Mutating a Minibinder Against a Ribonuclease P Protein

The surface covered by the binder was rich in arginine and lysine, with nonpolar side chains exposed along a loop, the adjoining helix and a nearby strand. It belonged to the ribonuclease P protein component from unclassified Candidatus Omnitrophota, and the 94-residue minibinder met it mainly with its first and third helices. Structures and outcomes were computed, not measured, so every statement about binding is a prediction from a modelled interface.

Target sequence: MRLRLTRKQRLLKAQQFKQILKAGRKSSYKRELSVFCMENLLPLARVGIIVPKKNVKLSTRRNRAKRLFREAFRLNQARIKPGLDILIYSYKGAESLDQAQSSLIEALKKANALL

Starting binder, the first working design: DDDIDDMFDDFLEILIDFILMLDDGDVNPDDYREAKRRFEEIWEKLQEAIRRLKERGDPEYDEFDREATSNKKFAESFFSEVEKKLEEEKRRRQ

In silico complex, binder last:
Amino acid sequence: MRLRLTRKQRLLKAQQFKQILKAGRKSSYKRELSVFCMENLLPLARVGIIVPKKNVKLSTRRNRAKRLFREAFRLNQARIKPGLDILIYSYKGAESLDQAQSSLIEALKKANALL
Amino acid sequence: DDDIDDMFDDFLEILIDFILMLDDGDVNPDDYREAKRRFEEIWEKLQEAIRRLKERGDPEYDEFDREATSNKKFAESFFSEVEKKLEEEKRRRQ
Repeated sequence: MRLRLTRKQRLLKAQQFKQILKAGRKSSYKRELSVFCMENLLPLARVGIIVPKKNVKLSTRRNRAKRLFREAFRLNQARIKPGLDILIYSYKGAESLDQAQSSLIEALKKANALL
Repeated sequence: DDDIDDMFDDFLEILIDFILMLDDGDVNPDDYREAKRRFEEIWEKLQEAIRRLKERGDPEYDEFDREATSNKKFAESFFSEVEKKLEEEKRRRQ
């Protein structure tokens, strides 16, 4: 059985992204990744991923990076504080799960988003 | 269906580009027109994929349809705002 994030754990509305970008608390890990965190009123954390087109030109590479960061989030969700909407802003994308996972955990530590 | 997840990601990506474009306040008309054209193409593909979910009785149809519709309405407000700004700039040059 494949373990996947449910759609309840994903940010699916553009206005949620806008709100988090504007008002969320930003924490950056080097020039690789920023996370924007905002409290929600839910018993779970939700995730959204931005990989900017100006830095990662090919859409297939952006989509792969988004899948890698979703998988990194899924594998580590037990360590992540509930009640947060977390927006992953990946400046360079990711080429491997190890890379995505390492950068995400470090950024979440800086954001004080880990249990 | 992984294919619809990718289409939805592409759809959201275009909307995020609009959000960033407005936040910068520096709207390039050619970039806007291309992004709007891509939005309309992706919207049509996404609607077709969502219709297929309904036809096969997929339990996620209602959520995808609701979220896509909400995002479309959100996008239309950005289109109106950007086009208004571009028309004001055009009149200032005349």

1. The binder mutations Glu13Asp/Glu63Lys left predicted binding about the same and were not kept. The shorter Asp13 retained a salt bridge to target Lys66 but lost the one to Arg62. Binder position 63 only grazed target Arg7 with either charge, which may explain why the reversal was tolerated.

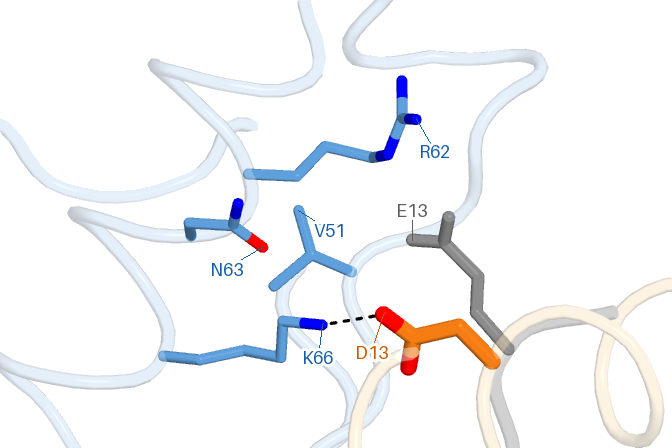
Glu13Asp near target Arg62, Asn63 and Lys66, with the old side chain gray, the new one orange and target residues blue. The close-ups each come from a single predicted structure, whose polar contacts are dashed; some don't hold up in repeat predictions, and the text doesn't count them.

2. Glu67Asn gave a predicted gain and entered the working design. In the third helix, Glu67 had rested against target Leu12 and Lys13 and formed a salt bridge with the lysine, whereas Asn67 only brushed them. These reduced contacts did not explain the gain.

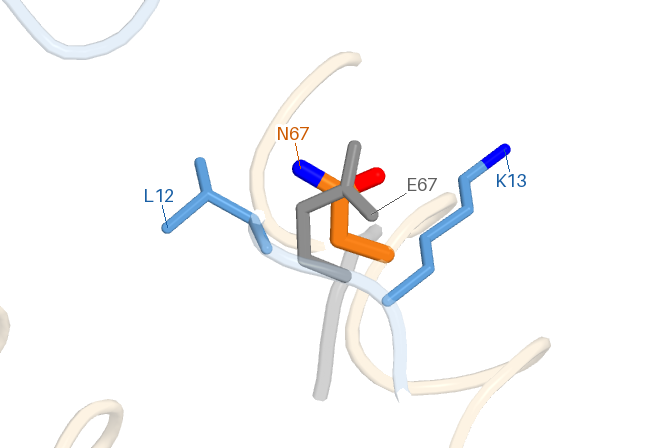
Glu67Asn beside target Leu12 and Lys13.

3. Ile16Pro ranked far worse and was discarded. Ile16 had lain against target Phe17 and Ile50, and with proline the binder could not be placed reliably. Proline lacks the amide hydrogen that a helix needs for backbone hydrogen bonding, so it probably disturbed the first helix as well as removing nonpolar contact.

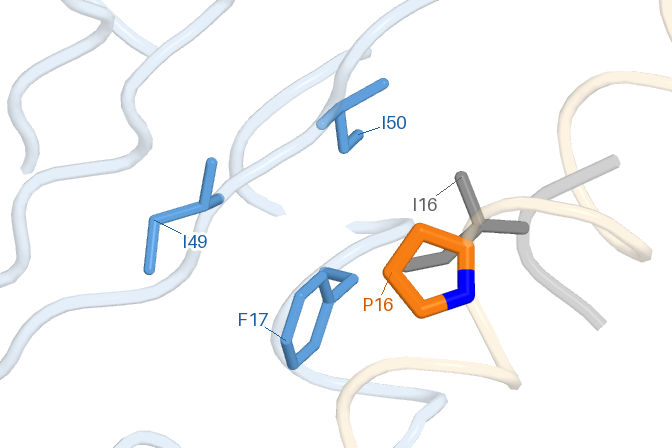
Ile16Pro near target Phe17, Ile49 and Ile50.

4. Predicted affinity was lower with Leu12Val/Leu15Ile, and both leucines stayed. Binder Leu12 had reached target Leu12, Ala14 and Phe17, but valine missed the target leucine. Ile15 still met target Ala14. Shorter reach or the lower helix propensity of β-branched residues could have been responsible, though neither mutation was tested alone.

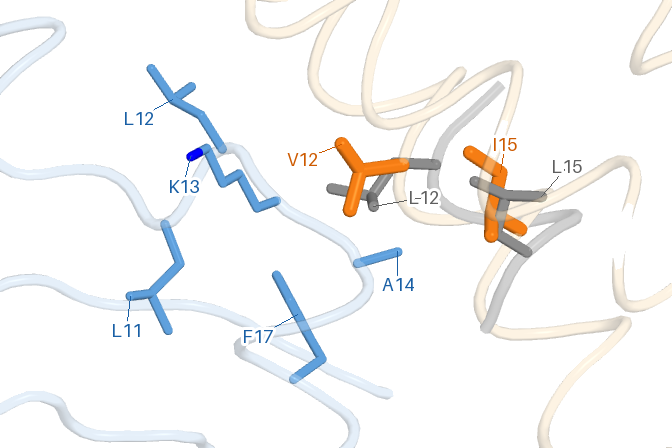
Leu12Val/Leu15Ile near target Leu12, Ala14 and Phe17.

5. Ile19Gly/Ser70Ile produced a large predicted loss and was dropped. Ile19 had packed against target Ala14 and Lys18, while glycine scarcely reached the lysine. Binder position 70 touched target Lys13 before and after. Glycine, which removes the side chain and tends to loosen a helix, was the likelier cause, but the pair left this unproven.

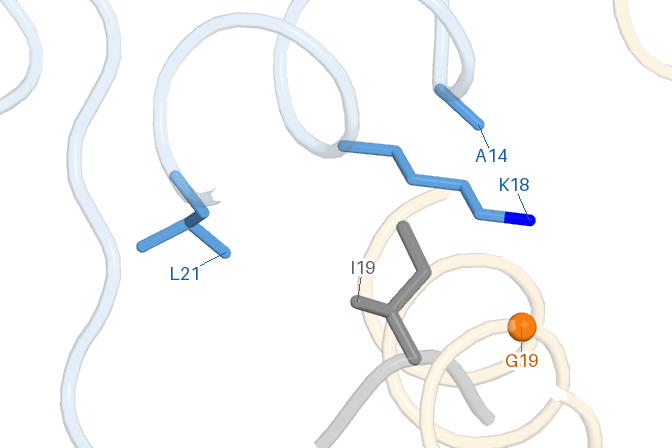
Ile19Gly near target Ala14, Lys18 and Leu21.

6. With Leu12Gly, predicted binding was far weaker, so the working design stood. The side chain that had spanned target Leu12, Ala14 and Phe17 was gone, and no dependable bound arrangement emerged. This suggested that the binder's leucine anchored the first helix on the nonpolar patch.

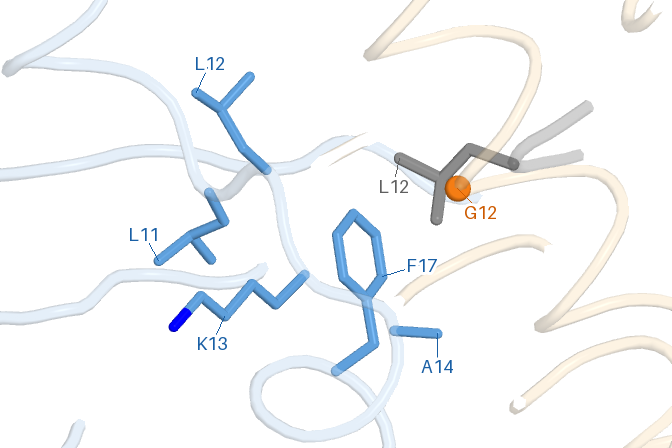
Leu12Gly facing target Leu12, Lys13, Ala14 and Phe17.

7. Asp2Glu ranked about level and was not retained. Asp2 had only a glancing contact with target Arg4, and glutamate found no lasting partner. Exchanging one acid for another at the edge of the interface apparently mattered little.

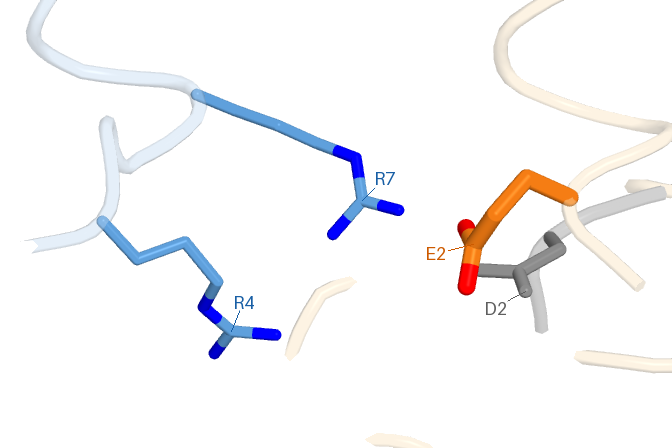
Asp2Glu near target Arg4 and Arg7.

8. Asn71Arg/Phe78Val made a far poorer predicted binder and was rejected. Asn71 had hydrogen-bonded to the backbone of target Leu12 and Ala14. Arginine merely leaned on Ala14, and the binder shifted, its Phe8 and Leu12 losing their hold on target Leu12. Neither residue at binder position 78 made a stable contact, which pointed toward the lost hydrogen bonds as the cause.

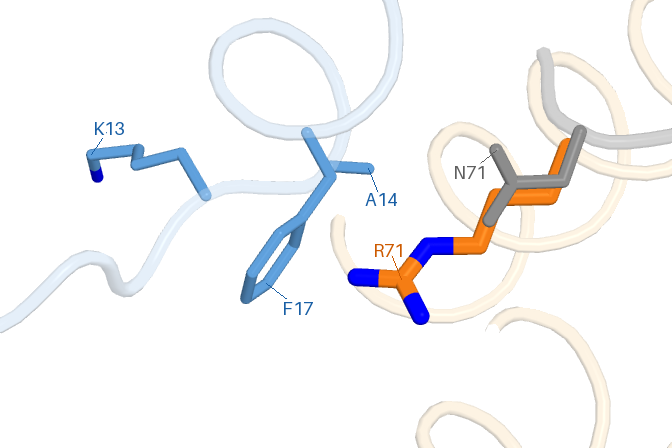
Asn71Arg near target Lys13, Ala14 and Phe17, with the old binder overlaid on the new pose.

9. Phe64Trp brought no appreciable change in predicted affinity and was not adopted. Both rings lay against target Arg7, so the extra aromatic surface seemed to offer little.

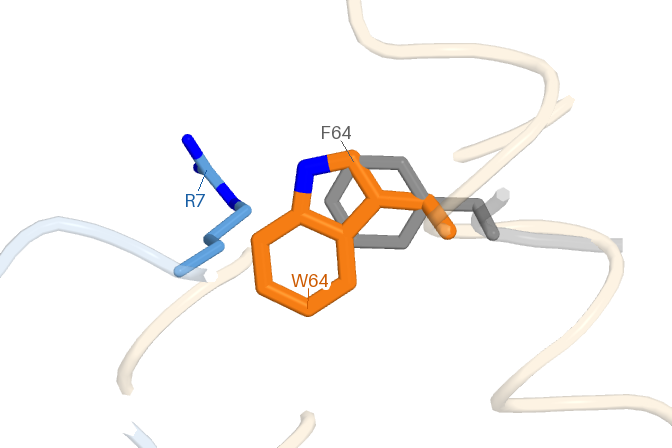
Phe64Trp beside target Arg7.

10. Leu15Glu ranked far worse and was set aside. Leu15 had covered target Ala14, whereas glutamate held no consistent contact and the binder sat differently. Even on this basic target, a carboxylate was probably ill suited to facing a methyl group, which cannot compensate it for lost water.

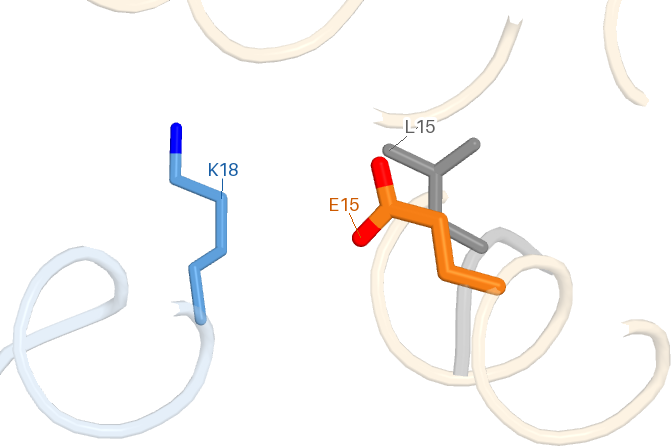
Leu15Glu and target Lys18, with the old binder overlaid on the new pose.

11. After Phe78Asn, predicted binding was essentially unchanged, and phenylalanine remained. The ring had no persistent target partner in the working design, and asparagine just skimmed target Lys18. This tolerance supported the inference that Asn71Arg had driven the loss in step 8.

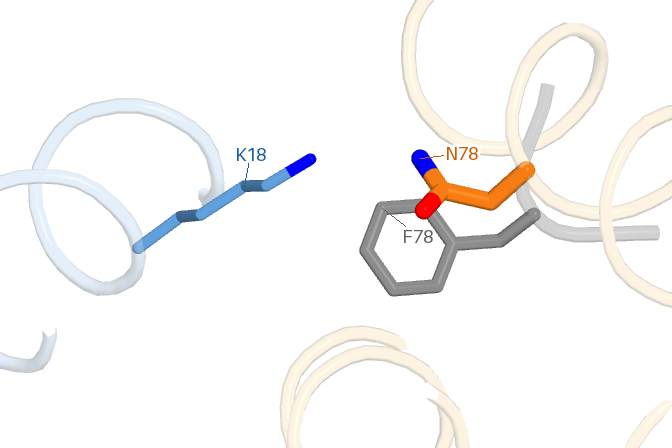
Phe78Asn near target Lys18.

12. Glu60Tyr/Asn71Asp led to a predicted loss and was not carried forward. Tyr60 gave up the salt bridge to target Arg7, and Asp71 lost the hydrogen bonds to the target backbone. Aspartate resembles asparagine in shape but lacks its hydrogen-bond donor. That was a plausible cause, although the lost salt bridge could also have contributed.

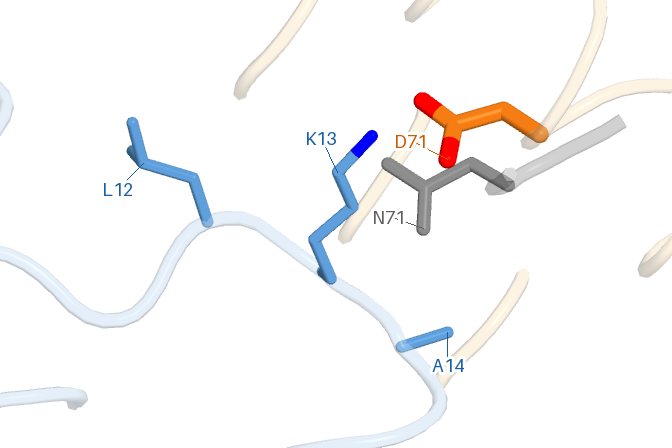
Asn71Asp beside target Leu12, Lys13 and Ala14.

13. Phe64Leu ranked about the same, leaving the working design as it was. Leucine took over the contact with target Arg7, suggesting that a ring was unnecessary there. Packing of binder Phe8 on target Leu12, and of binder Ile19 on target Ala14, lapsed without evident cost.

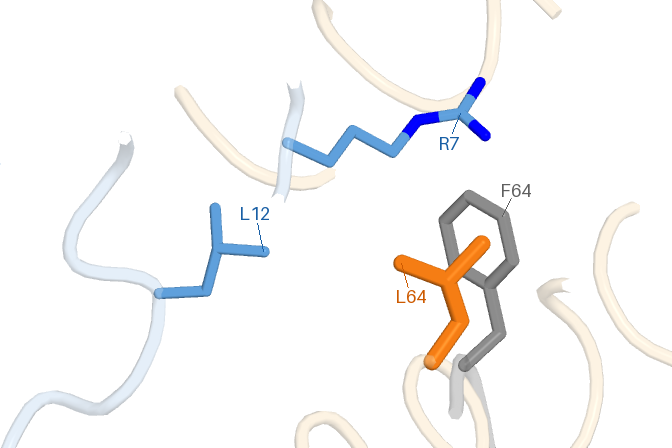
Phe64Leu near target Arg7 and Leu12.

14. Glu13Lys/Asn67Met was a poorer predicted binder and was discarded. Glu13 had formed salt bridges with target Arg62 and Lys66, which lysine exchanged for a hydrogen bond to target Asn63. Met67 gained packing against target Leu12. Placing a positive charge among basic residues probably hurt, but the two mutations were not separated.

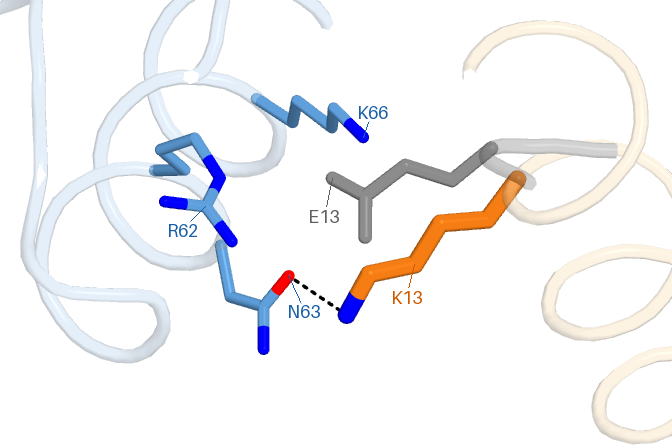
Glu13Lys near target Arg62, Asn63 and Lys66.

15. Predicted affinity was much lower with Leu15Trp, which was not kept. Tryptophan still touched target Ala14, but binder Ile19 lost that contact and binder Phe8 came away from target Leu12. The bulky ring may have kept the first helix from settling closely. Taken with step 10, this suggested that both size and polarity mattered here.

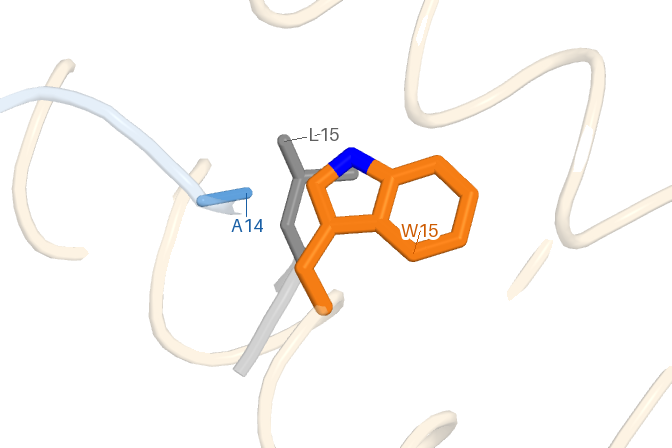
Leu15Trp beside target Ala14.

16. Glu63Met had no clear effect on predicted binding and was left out. Methionine rested on target Arg7, which glutamate had hardly reached, but the added contact did not translate into a better rank.

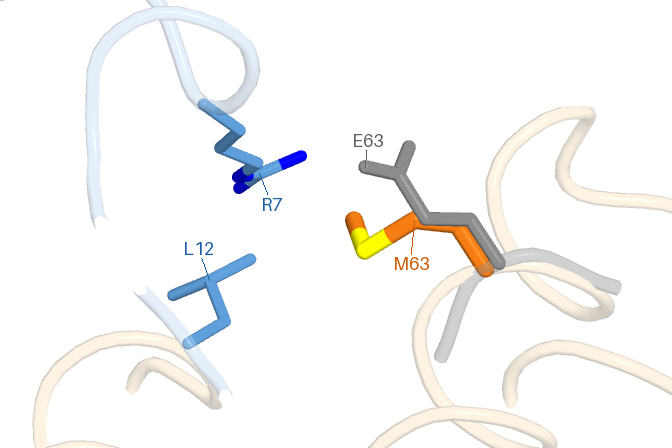
Glu63Met near target Arg7 and Leu12.

17. Phe64Ile/Phe74Met gave stronger predicted binding and was kept. The partners stayed the same: target Arg7 for Ile64, and target Ala14, Gln15 and Lys18 for Met74. The smaller side chains may have fitted these surfaces more comfortably than rings, but the contacts showed neither the reason nor which mutation helped.

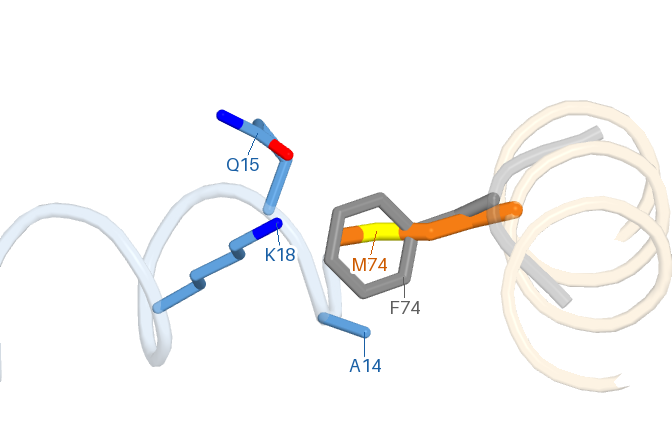
Phe74Met beside target Ala14, Gln15 and Lys18.

The best design overall carried Phe64Ile/Glu67Asn/Phe74Met, all in the third helix. It ranked far better than the starting binder, and its interface was modelled with confidence.

Final sequence: DDDIDDMFDDFLEILIDFILMLDDGDVNPDDYREAKRRFEEIWEKLQEAIRRLKERGDPEYDEIDRNATSNKKMAESFFSEVEKKLEEEKRRRQ

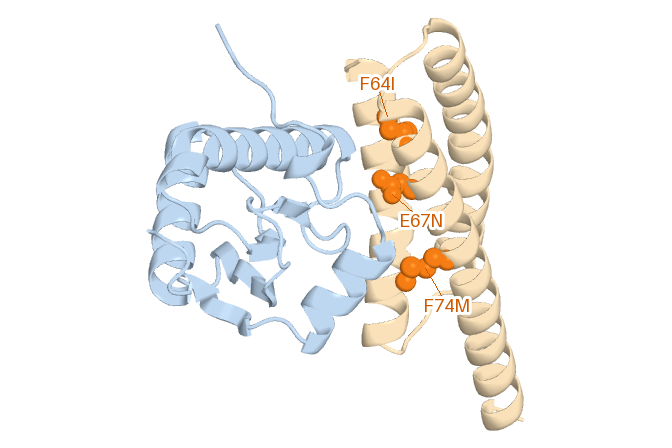
The final complex, with the target pale blue, the binder pale orange and side chains that differ from the start shown as orange spheres.

For this target, the predictions favored a first helix that presented medium-sized aliphatic side chains, the binder's Leu12, Leu15, Ile16 and Ile19, to the patch around target Ala14, Phe17 and Ile50. They also favored asparagine at binder position 71, where its amide engaged the target backbone. Around this core, binder acids including Asp5, Asp9 and Glu13 paired with target arginines and lysines, and either acid appeared acceptable at position 13.

On the binder's third helix, the predictions preferred neutral Asn67 to glutamate, and Ile64 together with Met74 to the phenylalanines. Positions 2, 63 and 78 seemed permissive. The changes to avoid were glycine or proline in the binder's nonpolar face and an acid or bulky ring at position 15. On the less direct evidence of paired mutations, the predictions also disfavored replacing Asn71 or putting a positive charge at position 13.